Binder design against a DUF4296 domain-containing protein

This site combines greasy and aromatic side chains with many acidic ones, so a binder has to cover hydrophobic surface while accommodating nearby negative charge. The target is a DUF4296 domain-containing protein from unclassified Pelagibacteraceae, possibly a single domain of it, and the binder is a 69-residue, three-helix miniprotein. All structures and binding outcomes here are computed predictions, not assay measurements.

Target sequence: MRKIFLLILVFFYNNLFAYNEDEIICVATYELAIDFFIQMKDEKTSQDIFLRKQELLNKYEEGHFPSEDIEFMRTEIHYAWSNNFDFLPPILENCIKNVK

Starting binder: EELSVEEIIDELIRREAKRRAKRRGLSSEEALEDAIEYFRSFIQNPEGIKNIFDFLKKKFKEYRKKKKK

This is the structural model for those sequences.
């Protein structure tokens, strides 16, 4: 009885603090877009996207920041795009409009 | 002060158009029109955006399983 109750509490606790997949995808997408606009010397646009990234991250306490998960997702998005930016505009648009 | 999503996307499209003009020897007008038409056809396919997100989510779930083992 007590061991089952503790397992249920640990399960719920872990789920309450996990980032959802859409948020991880969008933070990684914002980081790639920031890098793109920095490389193009468009600091106004890169700064706007940086603020949007920070708004997503502000939901979470310091210390619960999923840096490893974001790095994995950056790597996956980068390889999926290779030398092709065809997917960045539609993913970025979907993130800005629909993921908050 | 804040940029709209449309302004950000327009700037991405304009940068891609410049890249296409350079690589393919297109005029600036031809390259811009080509880039806009491509992105509009891609954006008008909502299943395409969903498929990209589903692919990334699948990859992330596989990564999370390996990390937890």
């Amino acid at each position: 009885m007590r061991k089952i109750f503790l397992l249920i509490l640990v399960f719920f606790y872990n789920n309450l603090f996990a980032y959802n997949e859409d948020e991880i995808i969008c933070v990684a997408t914002y980081e790639l877009a920031i890098d793109f606009f920095i490389q193009m010397k468009d600091e106004k646009t890169s700064q706007d996207i940086f603020l949007r990234k920070q708004e997503l991250l502000n939901k979470y306490e310091e210390g619960h920041f999923p840096s490893e998960d974001i790095e994995f997702m950056r790597t996956e998005i980068h390889y999926a795009w290779s030398n092709n930016f065809d997917f960045l505009p539609p993913i970025l648009e979907n993130c800005i409009k629909n993921v908050k | 002060e804040e940029l709209s999503v449309e302004e950000i996307i327009d700037e991405l499209i304009r940068r891609e158009a410049k890249r296409r003009a350079k690589r393919r020897g297109l005029s600036s007008e031809e390259a811009l029109e080509d880039a806009i038409e491509y992105f509009r056809s891609f954006i008008q396919n909502p299943e395409g955006i969903k498929n990209i997100f589903d692919f990334l989510k699948k990859k992330f779930k596989e990564y999370r399983k390996k990390k937890k083992k």

Each mutant is made from, and compared with, the baseline, meaning the best design so far. Replacements are always in the binder, and the residues they contact belong to the target.

1. In p.Val5Trp, the replaced valine lies in helix 1 against target Glu93, Ile96 and Lys97. The variant looks like a worse binder than the baseline in the prediction and is dropped. No reliable pose emerges, perhaps because the indole is too bulky for this spot.

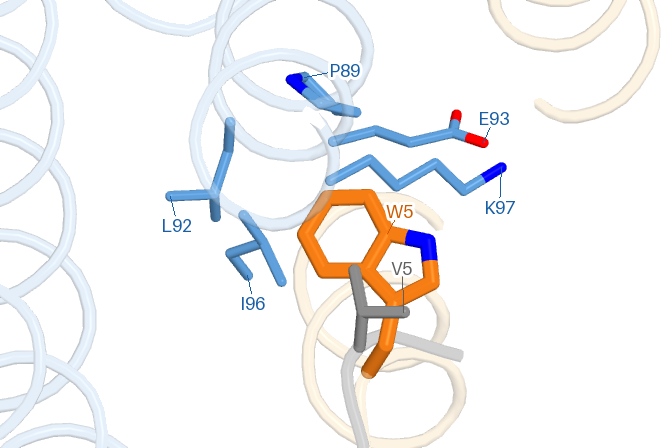
The p.Val5Trp replacement near target Glu93, Ile96 and Lys97, with the old side chain gray, the new one orange and target residues blue. These views use one predicted model apiece and draw its polar contacts as dashes; the text goes by what most predictions agree on, which may be fewer bonds.

2. The pair p.Leu3Tyr/p.Lys67Arg alters both ends of the binder. Leu3, in the N-terminal loop, rests on target Lys44, Thr45 and Asp48, while Lys67 in helix 3 forms salt bridges with Glu68 and Asp69. This mutant is predicted to underperform the baseline and is discarded. Its placement is too uncertain to read contacts from, and neither replacement can be singled out.

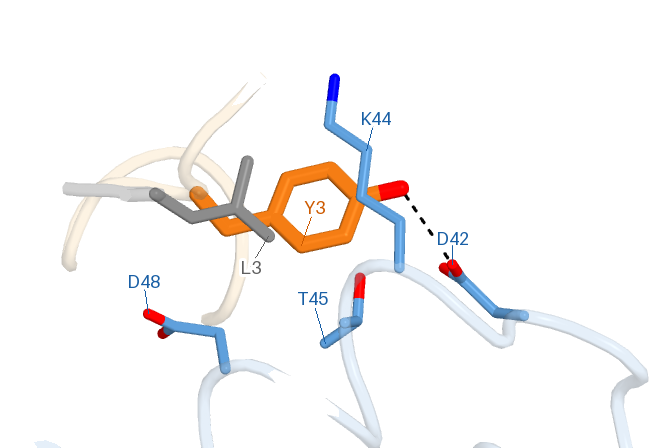
The p.Leu3Tyr replacement beside target Lys44, Thr45 and Asp48.

3. The replacement p.Lys66Leu changes a late helix 3 residue with no lasting target contact. If it is made, binding is likely to be better, so it joins the baseline. Leucine makes no lasting contact either, leaving the gain unexplained by the interface.

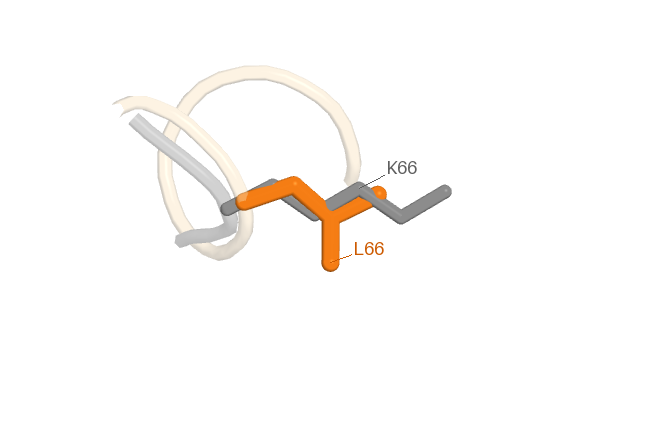
The p.Lys66Leu replacement, with no target residue near enough to draw.

4. With p.Glu16Ala, helix 1 gives up a glutamate that leans on target Trp81 and, in the starting design, lies near Asp86. The variant looks like a better binder in the model and is kept. Alanine has no persistent partner, so the benefit may come from removing negative charge near an acidic loop, or from alanine's preference for helices.

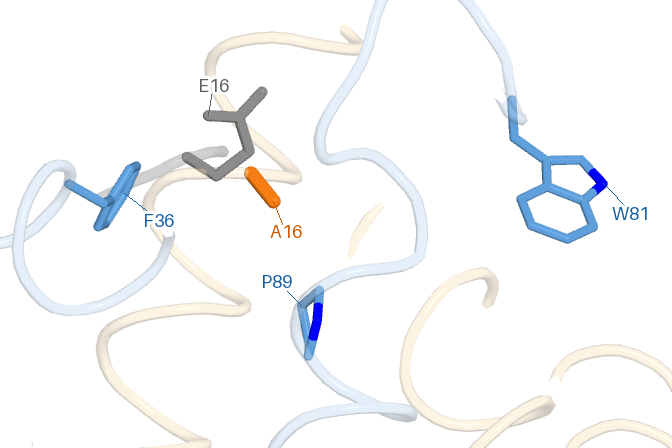
The p.Glu16Ala replacement near target Phe36, Trp81 and Pro89.

5. In p.Ile52Ala, the original helix 3 side chain nestles against target Trp81, Phe87 and Ile91. The mutant is computed to underperform the baseline and is not retained. Alanine only grazes Ile91, and a new salt bridge links binder Arg20 to Asp86. Lost hydrophobic contact plausibly accounts for the decline in this background.

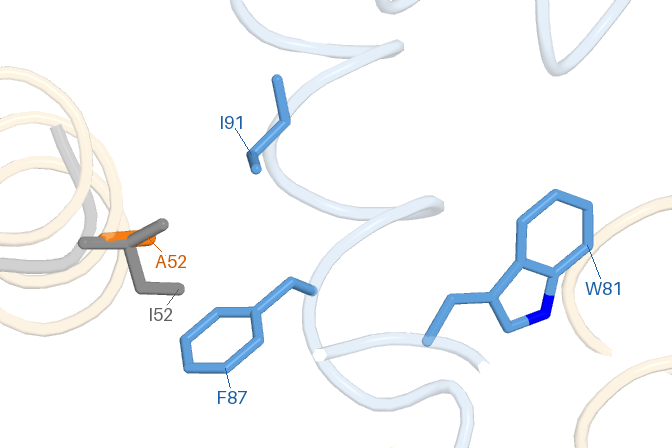
The p.Ile52Ala replacement facing target Trp81, Phe87 and Ile91.

6. The replacement p.Glu1Ser changes the first residue, which merely brushes target Lys44. With it, binding is likely to be better, and it is carried forward. Serine hydrogen-bonds to Asp48 and Arg52, although binder Glu2 loses its salt bridge to Arg52. A small, neutral polar residue may fit this mixed-charge pair better than an acid.

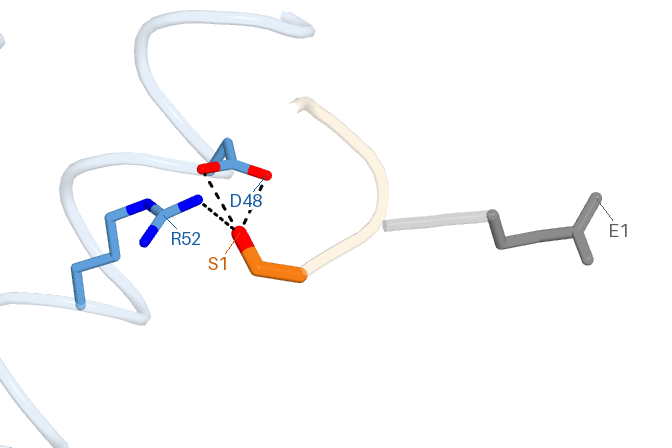
The p.Glu1Ser replacement by target Asp48 and Arg52, with the old binder laid onto the new pose.

7. The pair p.Arg19Ser/p.Phe53Tyr replaces a helix 1 arginine lying on target Phe85 and a helix 3 ring contacting Ile25, Cys26, Ile91 and Asn94. In the model it looks like a far worse binder, and the baseline stands. Ser19 has no steady partner, while Tyr53 hydrogen-bonds to Asn94 but leaves Cys26. Either the lost reach or a hydroxyl in a largely nonpolar pocket could be responsible.

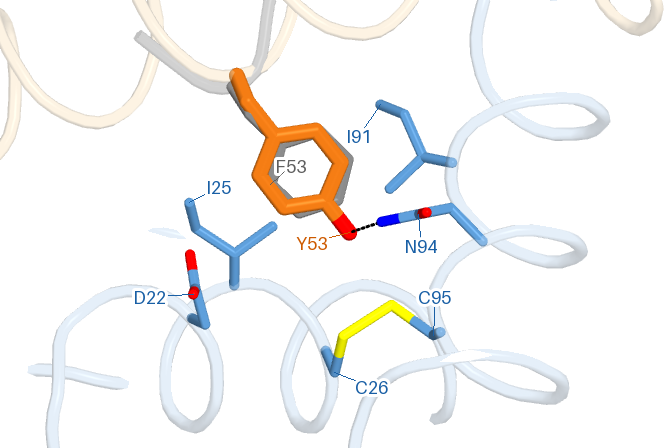
The p.Phe53Tyr replacement among target Ile25, Cys26, Ile91 and Asn94.

8. In p.Leu3Lys/p.Lys57Tyr, the loop leucine on target Lys44, Thr45 and Asp48 is replaced along with a helix 3 lysine that touches Glu21 and pairs with Asp22. The mutant is predicted to underperform the baseline by a wide margin and is dropped. Lys3 turns to Asp42 and Thr45, giving up the backbone hydrogen bonds to Asp48 and Arg52. Tyr57 trades the Asp22 salt bridge for a hydrogen bond. Both losses could matter, as could helix 1 slipping off Ile49, Leu88 and Glu93.

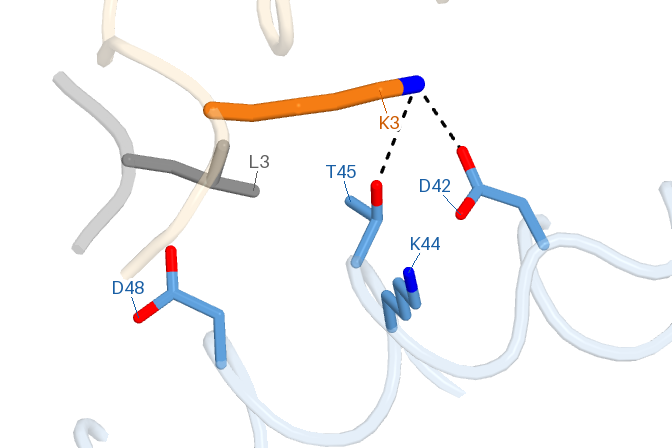
The p.Leu3Lys replacement near target Asp42, Lys44, Thr45 and Asp48.

9. Both parts of p.Glu6Asp/p.Leu12Tyr fall in helix 1, where Glu6 skims target Lys97 and Leu12 sits against Phe36, Phe37, Leu88 and Pro89. If they are made, binding is likely to be comparable, so the baseline is unchanged. Tyr12 keeps the same partners, Asp6 lies near the like-charged Glu93, and binder Arg19 leaves Phe85. The pocket seems to accept a ring, though opposing effects could be cancelling.

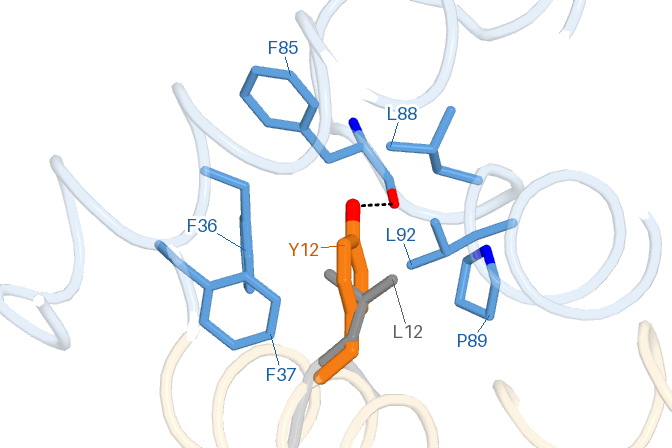
The p.Leu12Tyr replacement among target Phe36, Phe37, Leu88 and Pro89.

10. In p.Arg15Lys, the helix 1 arginine lies across target Phe36 and Met40 and pairs with Asp42. The variant looks like a better binder in the prediction and becomes the baseline. Lysine preserves the salt bridge and adds packing on Phe37 and Asp42, while binder Ile8 reaches Arg52. The slimmer cation may let the helix settle more snugly.

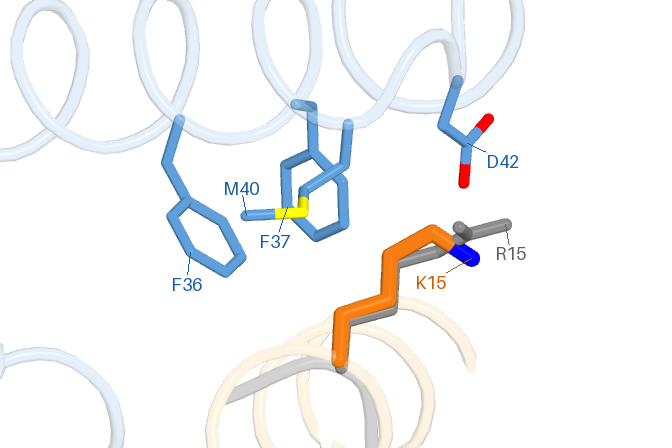
The p.Arg15Lys replacement beside target Phe36, Phe37, Met40 and Asp42.

11. The pair p.Glu11Arg/p.Leu12Pro changes a glutamate resting on target Phe37 near the like-charged Asp42, and the neighboring leucine in the Phe36, Phe37, Leu88 and Pro89 pocket. The mutant is computed to underperform the baseline and is set aside. Arg11 gains a salt bridge to Asp42, but Pro12 no longer reaches Leu88 or Pro89, and nearby contacts loosen. Proline, which disrupts helical hydrogen bonding, is the likelier cause, though it is not tested alone.

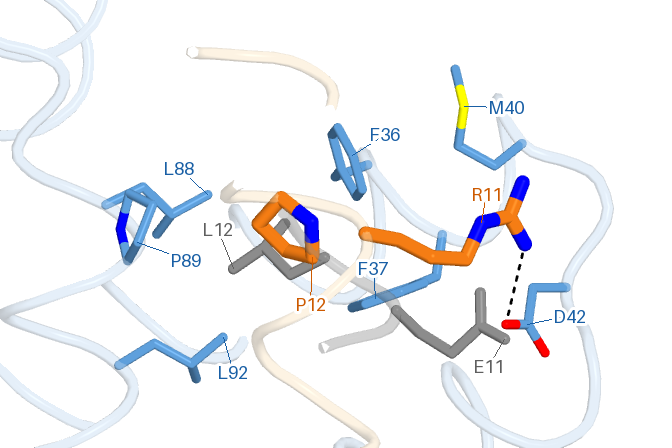
The p.Glu11Arg/p.Leu12Pro replacements near target Phe36, Phe37, Met40 and Asp42.

12. The replacement p.Phe60Tyr alters a helix 3 ring surrounded by target Glu21, Ile24, Asp69, Phe72 and Met73. With it, binding is likely to be comparable, and phenylalanine stays. Tyrosine retains that packing and hydrogen-bonds to Asp69, which may only repay the cost of taking its hydroxyl out of water.

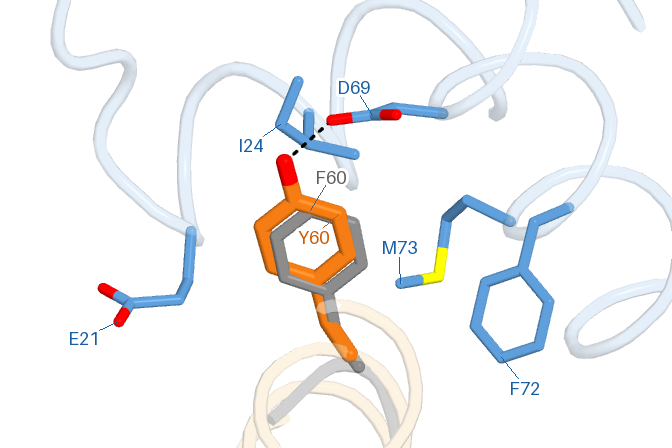
The p.Phe60Tyr replacement among target Glu21, Ile24, Asp69, Phe72 and Met73.

13. In p.Arg19Tyr, the helix 1 arginine being replaced lies on target Phe36 and Phe85. The variant looks like a worse binder in the model and is not kept. Tyrosine leaves both rings for Met40. Together with the earlier serine mutant, this suggests that a long, flexible cation suits these aromatics.

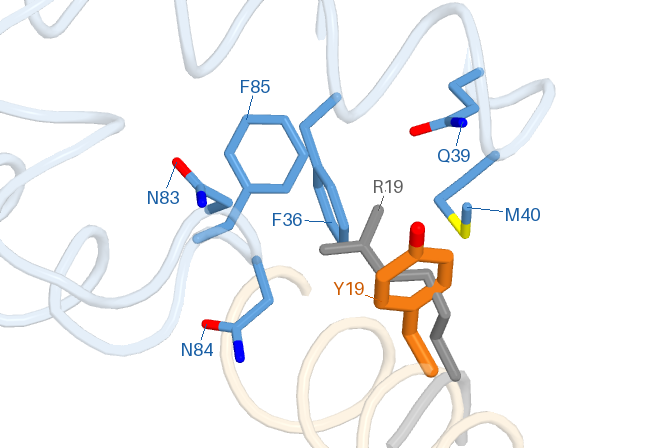
The p.Arg19Tyr replacement near target Phe36, Met40 and Phe85.

14. The replacement p.Leu12Gln puts an amide where leucine meets target Phe36, Phe37, Leu88 and Pro89. The mutant is predicted to fall far short of the baseline and is discarded. The binder shifts, Gln12 only skirts His78 and Ser82, and the N-terminal hydrogen bonds from binder Ser1 and Glu2 disappear. Since tyrosine is tolerated here, the pocket probably needs substantial nonpolar surface to hold the pose.

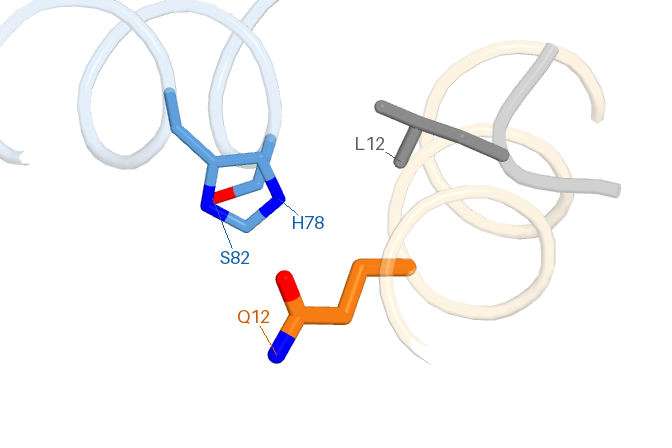
The p.Leu12Gln replacement near target His78 and Ser82, with the old binder laid onto the new pose.

15. In p.Ala16Pro, the outgoing helix 1 alanine makes only glancing contact with target Phe36. If this replacement is made, binding is likely to be far poorer, so alanine remains. Proline finds no stable partner, and the distant hydrogen bonds of binder Ser1 and Glu2 are lost. That points to a distorted helix rather than a local loss of contact.

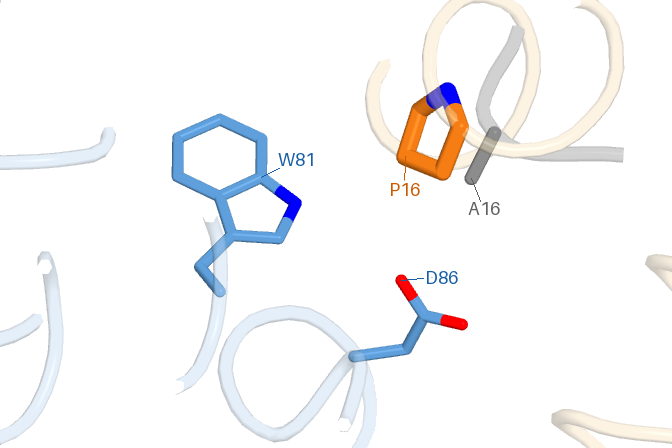
The p.Ala16Pro replacement near target Trp81 and Asp86, with the old binder laid onto the new pose.

16. The helix 3 pair p.Ile52Ala/p.Lys61Arg revisits the isoleucine on target Trp81, Phe87 and Ile91 and changes a lysine that hardly reaches Glu21. The variant looks like a better binder in the prediction, and both replacements are kept. Arg61 packs against Glu21 and forms a salt bridge with it. Ala52 now stays on Trp81 and Phe87, while binder Ile49 moves from Asn94 to Phe87. Because p.Ile52Ala alone lost ground, arginine may supply the gain, but the baseline has changed since then and p.Lys61Arg is never isolated.

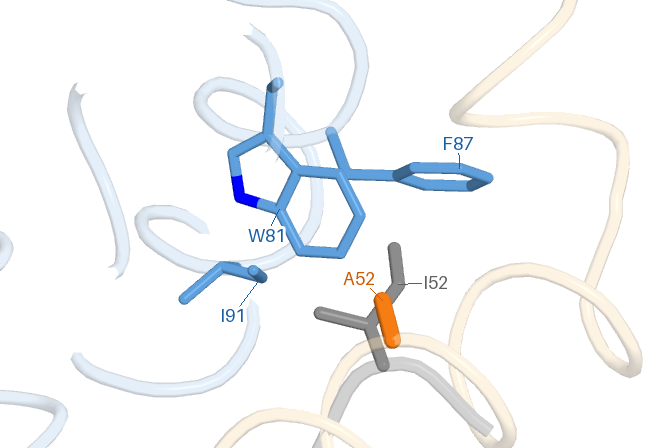
The p.Ile52Ala replacement beside target Trp81, Phe87 and Ile91.

17. In p.Phe42Lys, helix 2 loses a ring that covers target Asp86, Phe87 and Pro90. The mutant is computed to underperform the baseline and is dropped. Lysine still touches Asp86 and Pro90 but forms no salt bridge, and it loses Phe87, as do binder Ile49 and Ala52. The ring probably holds this hydrophobic cluster together.

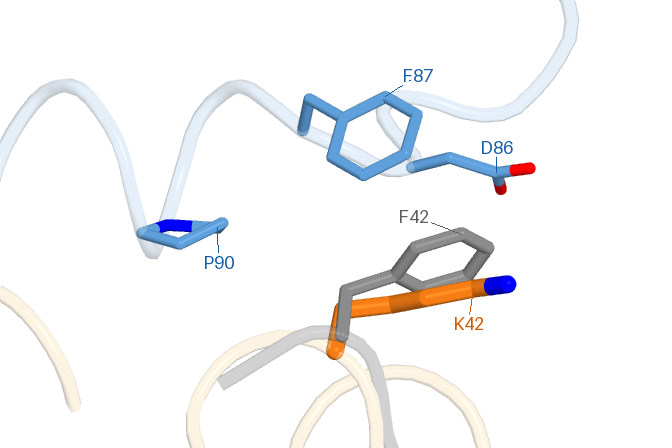
The p.Phe42Lys replacement against target Asp86, Phe87 and Pro90.

18. The pair p.Tyr63Lys/p.Lys69Gln replaces a helix 3 tyrosine that lies on target Phe72 and hydrogen-bonds to Asp69, plus a terminal lysine with no steady partner. With both, binding is likely to be poorer, and the baseline stands. Lys63 touches Phe72 and pairs with Asp69, but binder Lys67 loses its own Asp69 bridge and Phe60 leaves Phe72. Binder Gln69 remains unengaged. The new lysine may simply displace an existing ion pair while sacrificing aromatic packing.

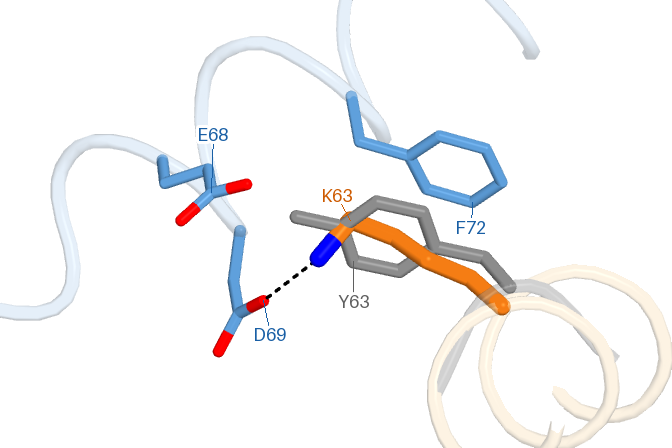
The p.Tyr63Lys replacement near target Glu68, Asp69 and Phe72.

The best design overall carries p.Glu1Ser/p.Arg15Lys/p.Glu16Ala/p.Ile52Ala/p.Lys61Arg/p.Lys66Leu. It is predicted to bind far better than the starting design, with a confidently modelled interface.

Final binder: SELSVEEIIDELIRKAAKRRAKRRGLSSEEALEDAIEYFRSFIQNPEGIKNAFDFLKKKFREYRKLKKK

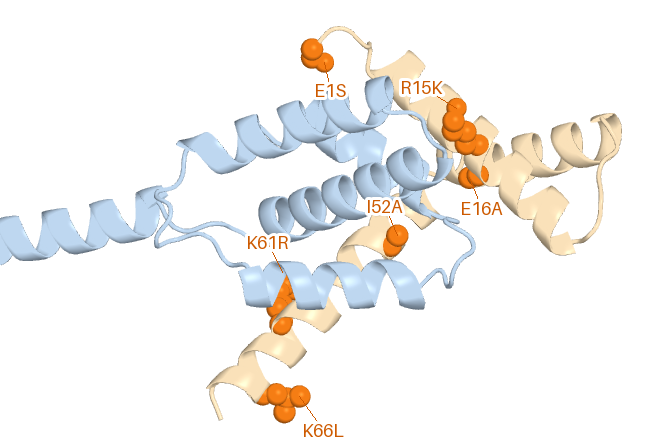
The final complex, with the target pale blue, the binder pale orange and side chains that differ from the start as orange spheres.

The predictions favor a binder that keeps the target's hydrophobic patches covered. Binder position 12 needs a sizeable hydrophobic side chain against target Phe36, Phe37, Leu88 and Pro89, and position 42 favors a ring over Phe87 and Pro90. Along helix 3, the favored design keeps Phe53 by target Ile25 and Ile91, and aromatics at 60 and 63 by Phe72. Alanine at 52 is favored only in the design that also has Arg61.

Around this core, the models favor binder Lys15 facing target Asp42, Arg19 near Phe36, and cations at 57, 61 and 67 facing Asp22, Glu21 and the Glu68 and Asp69 pair. They also prefer binder Ser1 and Leu3 beside target Asp48 and Arg52, alanine at 16 and leucine at 66, although the evidence for positions 3, 53, 57, 61, 63 and 67 comes from paired replacements. They argue against proline within helix 1, tryptophan at 5, glutamine at 12, and trading aromatic packing for charge merely because an acid is nearby.